The target is single-stranded DNA-binding protein.

Target sequence: MTQQNKTHYRKVFDSPYLSAADIVEPVVLTIRCVQVEADKTKKTKDSMNTAYFAEREIRAGEPLKPMILNATNSKMVAKITGSPFLEDWNGVQVEIYVDHNVRFGRETVEGLRIRPAAVRPPKRELTPSNQVMWQRAIDAYKRDGSLEQVEAHVHISEENRQALIRQATQS

Starting binder: SNRLGLSRAELRRLLEAESPQEFKRLMVRFFARLGASPELLAAYADMDYSEAMGMRRIVERALERMQ

Every structure and outcome here comes from computation, not from laboratory measurement.

## Candidate 1

The binder's loop residue E18 rests against target K42. Does E18->R weaken the predicted interaction? Yes, greatly, and no reliable binding pose emerges. Repulsion from the lysine is possible, but may depend on the surrounding sequence.

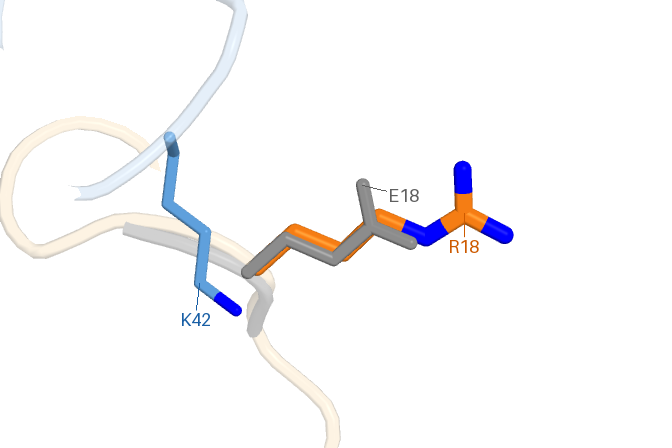
E18->R overlaid on the earlier pose near target K42, with the old side chain gray, the new one orange and the target blue. These views use one predicted model apiece and draw its polar contacts as dashes; only those that persist from model to model count as bonds in the text.

## Candidate 2

Binder R57, in helix 4, makes no steady target contact. Is R57->W predicted to give stronger, weaker or unchanged binding? Much weaker, with no dependable pose. The old contacts do not explain this.

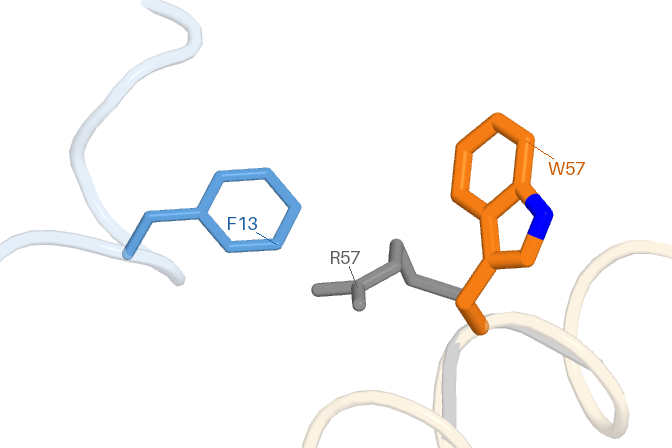
R57->W overlaid on the earlier pose, with target F13.

## Candidate 3

Binder D46 hydrogen-bonds to target N70, A71 and T72. Binder E51 forms a salt bridge with target R113 and touches V102, F104, V109 and G111, while binder R57 has no steady partner. True or false: D46->S/E51->L/R57->L weakens predicted binding? True, severely, and the pose becomes uncertain. Losing two well-connected carboxylates probably hurts, though no swap is isolated.

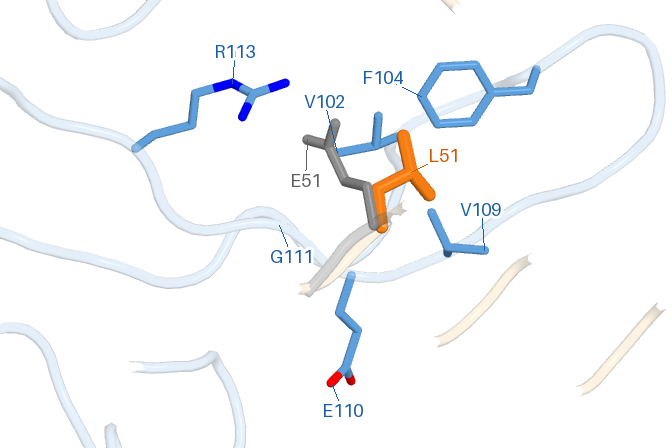
E51->L overlaid on the earlier pose, with target V102, F104, V109 and R113.

## Candidate 4

Binder M55, in helix 4, lies against target F104. Is M55->W predicted to bind better than, worse than or the same as the current lead? Far worse, with no clear placement. A bulky, rigid ring may not fit where flexible methionine does.

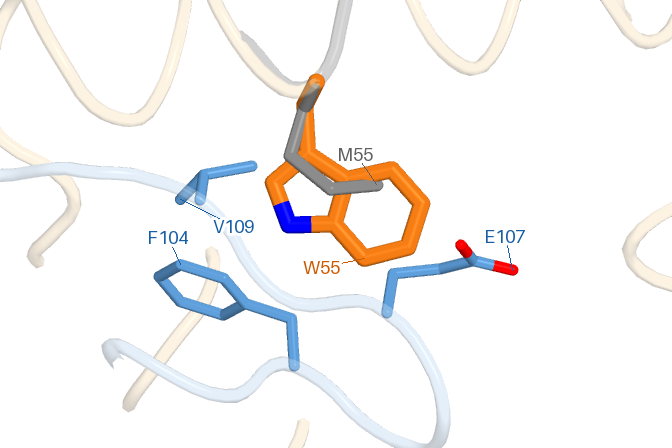
M55->W overlaid on the earlier pose, with target F104, E107 and V109.

## Candidate 5

What does R57->Q, at a binder position without steady target contact, do to predicted affinity? It raises it, making this the current lead. Glutamine also finds no partner, and binder L4 and L40 lose touch with target E107 and G105, respectively. The contacts leave the gain unexplained.

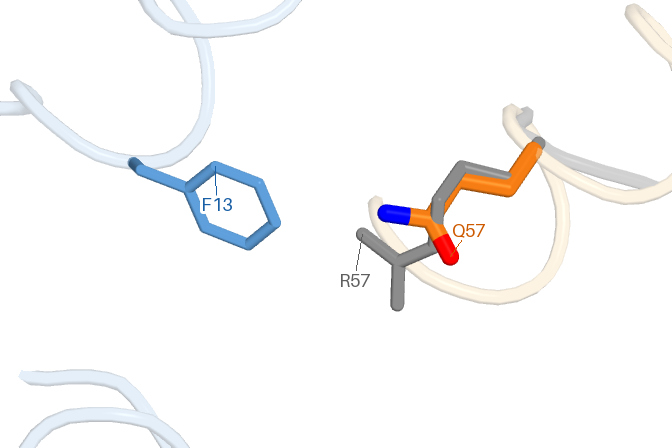
R57->Q with target F13.

## Candidate 6

Binder L41, in helix 3, has no regular target partner. Does L41->A weaken the modelled interaction? Yes, sharply. Alanine makes no contact either, but the pose shifts and binder Y49 leaves target I68. The leucine may support the binder's own fold.

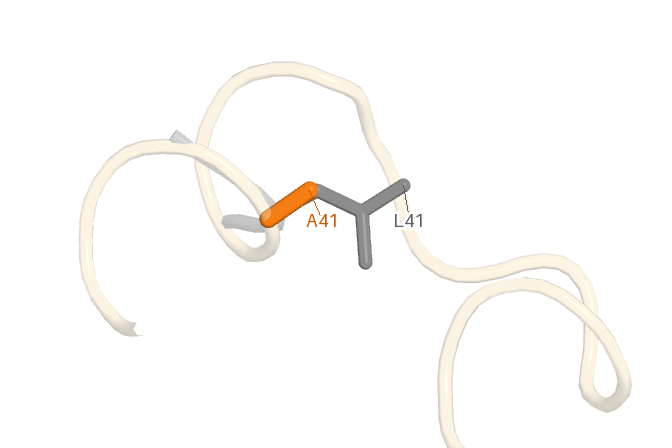
L41->A, with the old binder overlaid on the new pose.

## Candidate 7

Binder R25 forms a salt bridge with target D46, binder Y49 touches target S15, Y17 and I68, and binder I58 meets target E107. Where does R25->Y/Y49->A/I58->N belong: stronger, weaker or unchanged? Much weaker in the prediction, without a trustworthy pose. Lost charge pairing and nonpolar surface could both contribute.

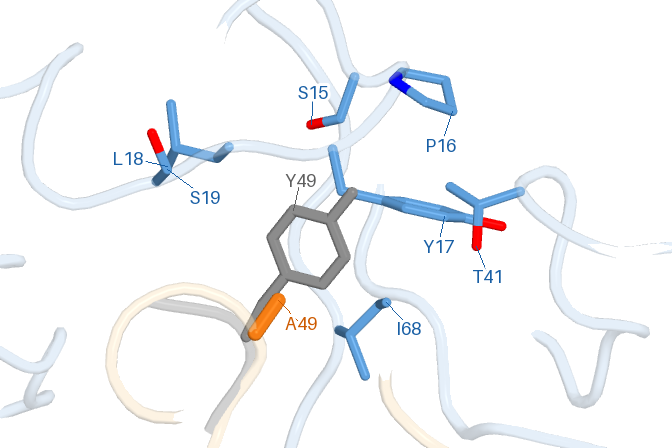
Y49->A overlaid on the earlier pose, with target S15, Y17 and I68.

## Candidate 8

Neither S7, in a binder loop, nor E22, in helix 2, steadily touches the target. True or false: S7->T/E22->Y weakens binding? False, predicted binding strengthens, and both swaps join the current lead. Neither new residue makes steady contact, but binder L4 and L40 regain target E107 and G105. The effect seems indirect and cannot be assigned to either swap.

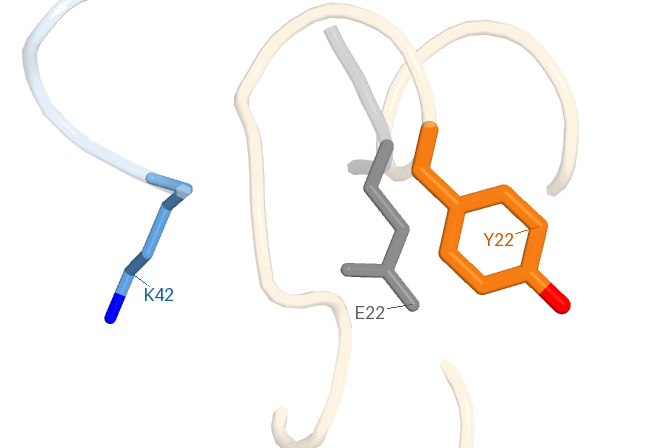
E22->Y with target K42.

## Candidate 9

Binder Q57 grazes target R10 and F13. Is Q57->R better, worse or the same for predicted binding? About the same, so the current lead stays. Arginine has no steady contact, and glutamine's earlier advantage apparently depends on the rest of the sequence.

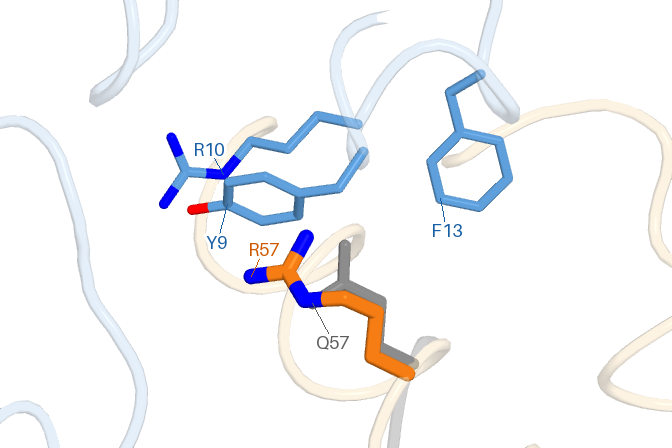
Q57->R with target Y9, R10 and F13.

## Candidate 10

Binder R65, near the end of helix 4, has no target partner. What does R65->E do to computed affinity? Nothing meaningful, and the swap is not kept. Glutamate also lacks a partner, which probably explains why reversing the charge is tolerated.

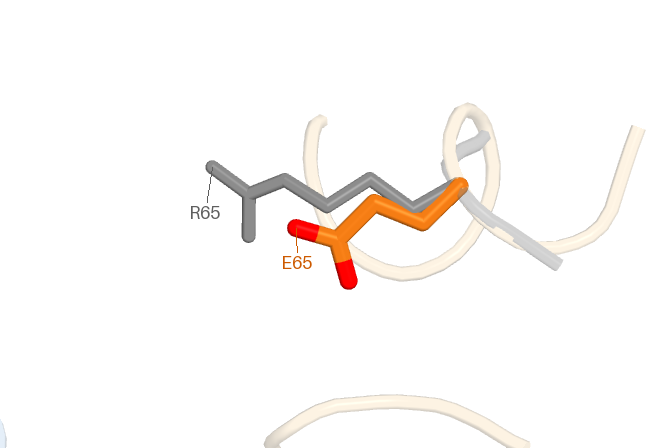
R65->E on the binder.

## Candidate 11

Binder E18 now only brushes target K42 and K43. Does E18->R weaken the current lead's predicted interaction? No, it is essentially unaffected, and E18 stays. Arginine rests against target V12 and K42. The contrast with candidate 1 argues against a simple charge rule here.

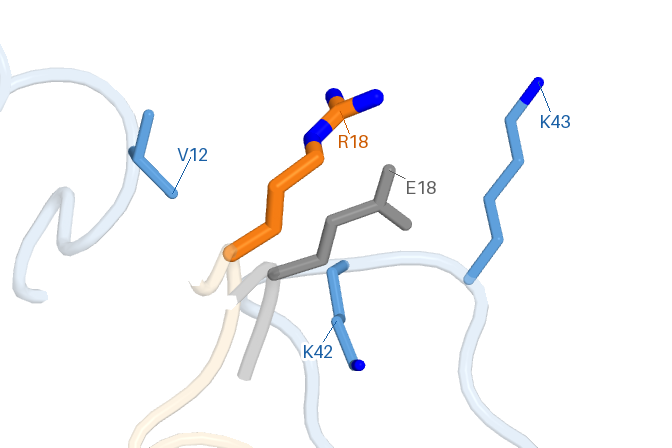
E18->R with target V12, K42 and K43.

## Candidate 12

In binder helix 4, Q57 skims target R10 and F13, and I58 touches target E107. Is Q57->R/I58->V stronger, weaker or unchanged? Predicted binding is about unchanged, so the current lead stands. Valine keeps the E107 contact, suggesting that a smaller branched side chain suffices, while arginine has no partner. Binder F23 gains target F13, as binder L4 and L40 lose target E107 and G105.

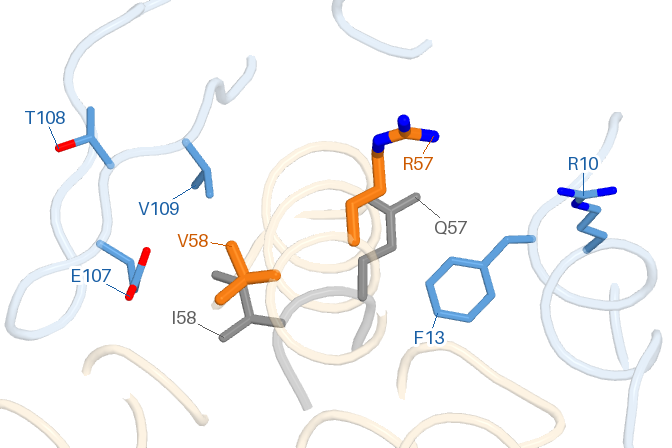
Q57->R/I58->V with target R10, F13 and E107.

## Candidate 13

Binder A43 touches target F104. The binder's loop residue D48 pairs with target R113 and hydrogen-bonds to the backbone of target L112. True or false: A43->V/D48->V weakens predicted binding? True, drastically, leaving no reliable pose. Valine cannot replace aspartate's polar bonds, though crowding at position 43 might also matter.

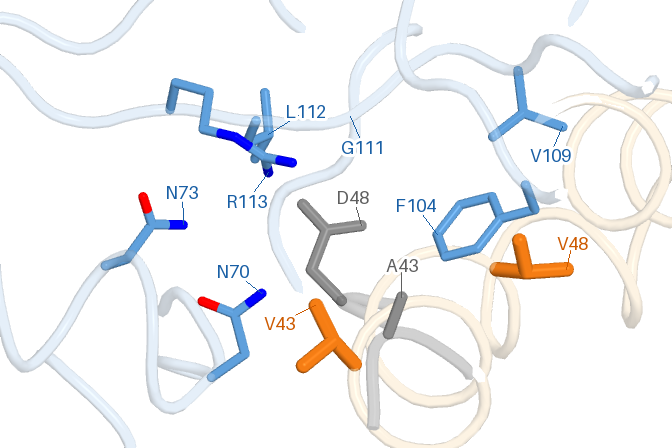
A43->V/D48->V overlaid on the earlier pose, with target N70, F104, L112 and R113.

## Candidate 14

Binder P20, in helix 2, only just reaches target D39 and T41. Binder Q57 grazes target R10 and F13, and binder I58 meets target E107. Is P20->F/Q57->R/I58->V better, worse or the same for predicted binding? Better, and all three swaps enter the current lead.

Phenylalanine settles against target I68, while arginine stays unpaired. Target E107 keeps binder V58, gains M55 and loses L4. Because the other two swaps were neutral together in candidate 12, the gain points to F20, probably through its nonpolar contact with isoleucine.

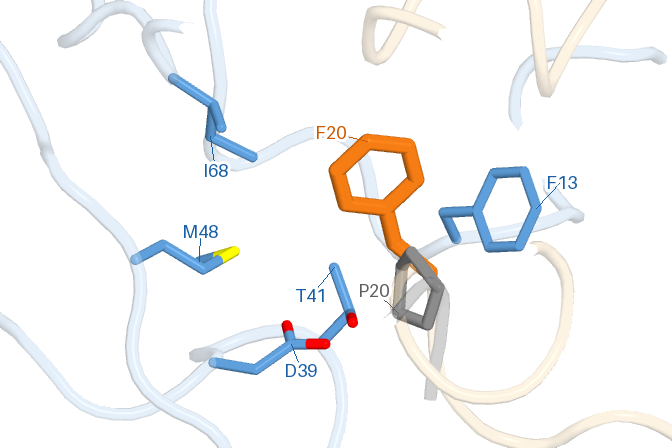
P20->F with target D39, T41, M48 and I68.

## Candidate 15

Binder S19 brushes target D39 and T41, binder D46 hydrogen-bonds to target N70, A71 and T72, and binder E60 has no partner. What does S19->H/D46->S/E60->K do to predicted affinity? It lowers it steeply. Histidine gains a hydrogen bond to target T41 and lysine stays unpaired, but serine scarcely reaches target N70. The lost aspartate network is the likeliest cause, though it is not isolated.

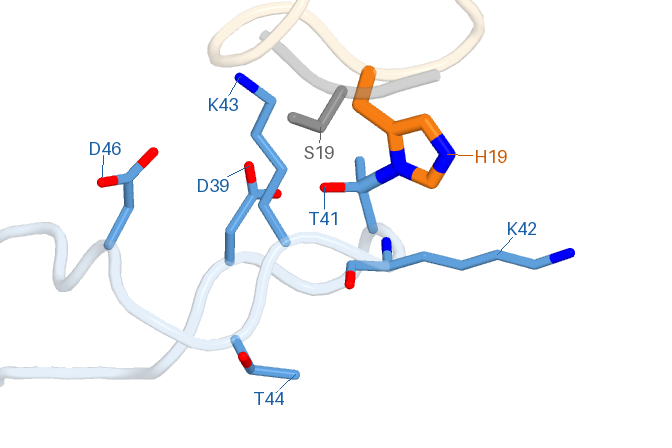
S19->H with target D39, T41 and K42.

## Candidate 16

Binder E18 now lacks steady contact, while S50 hydrogen-bonds to the backbone of target A20. Binder E51 pairs with target R113 amid V102, F104 and V109. Does E18->L/S50->Y/E51->Y weaken the predicted interaction? Yes, greatly, and no convincing pose remains. Adjacent tyrosines may crowd the site while disrupting its polar bonds.

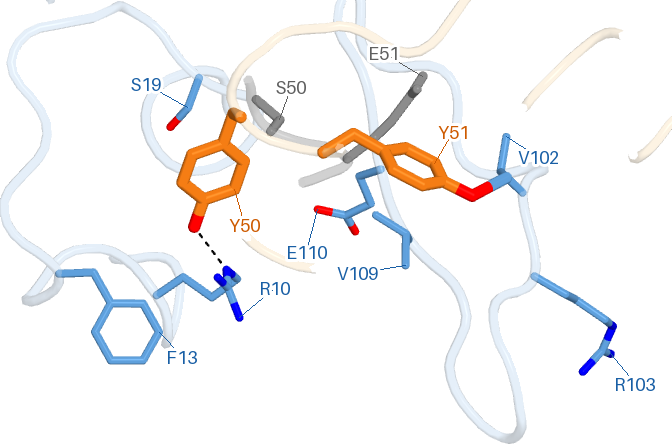
S50->Y/E51->Y overlaid on the earlier pose, with target F13, S19, V102 and V109.

## Candidate 17

Binder F20 lies against target I68, and binder D46 bonds to target N70, A71 and T72. Does F20->H/D46->R count as stronger, weaker or unchanged? Far weaker, by prediction. Histidine only skims target D39, M48 and I68, and arginine hardly meets target N70. Both the nonpolar contact and the hydrogen bonds fade, so either swap could be responsible.

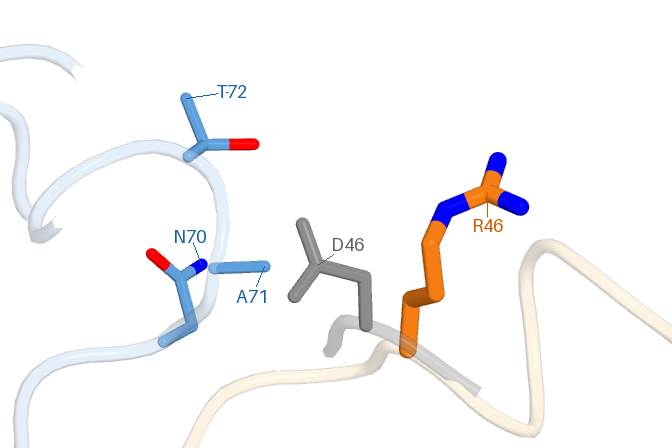
D46->R with target N70, A71 and T72.

## Candidate 18

Binder G54, within helix 4, lightly touches target V109. True or false: G54->P weakens predicted binding? True, by a wide margin. Proline contacts target V109 and E110, but the pose shifts, and binder F20, Q21 and R25 lose target I68, M48 and D46, respectively. Proline probably distorts the helix or wedges the surfaces apart.

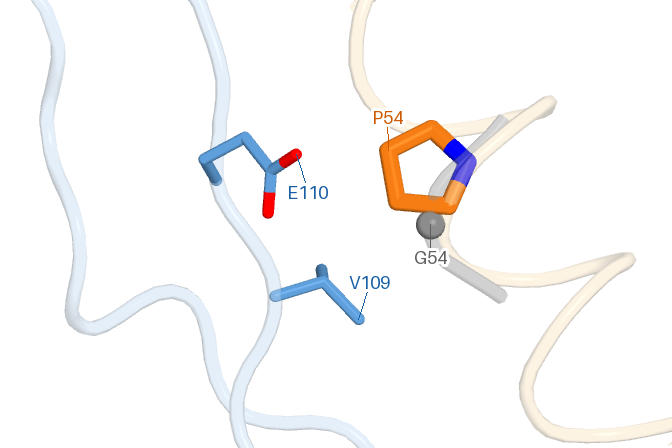
G54->P with target V109 and E110.

## The resulting design

Candidate 14 is the best overall, with far better predicted binding than the start. It carries S7->T/P20->F/E22->Y/I58->V, with position 57 back to arginine.

Final binder: SNRLGLTRAELRRLLEAESFQYFKRLMVRFFARLGASPELLAAYADMDYSEAMGMRRVVERALERMQ

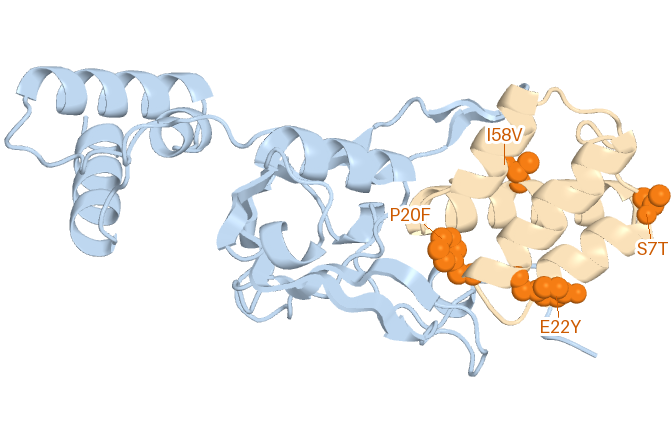
The final complex, with the target pale blue, the binder pale orange and side chains that differ from the start as orange spheres.

## What this target wants

The predictions favor an acidic center on the binder: D46 for hydrogen bonds to target N70, A71 and T72, and D48 and E51 for salt bridges to target R113. Binder S50 adds a hydrogen bond to target A20, and binder R25 pairs with target D46. Swaps at these positions all came in combinations, so their individual importance is inferred.

Around that center, the predictions favor nonpolar side chains. Binder L40, A43, Y44, M47 and M55 surround target F104, while the binder's aromatic F20 and Y49 cover target I68. Either isoleucine or valine serves at binder position 58, and the T7/Y22 pair appears to help indirectly.

They disfavor stripping the binder's central carboxylates, placing tryptophan at 55 or 57, putting proline at 54, or trimming L41 to alanine, even though that residue makes no steady target contact.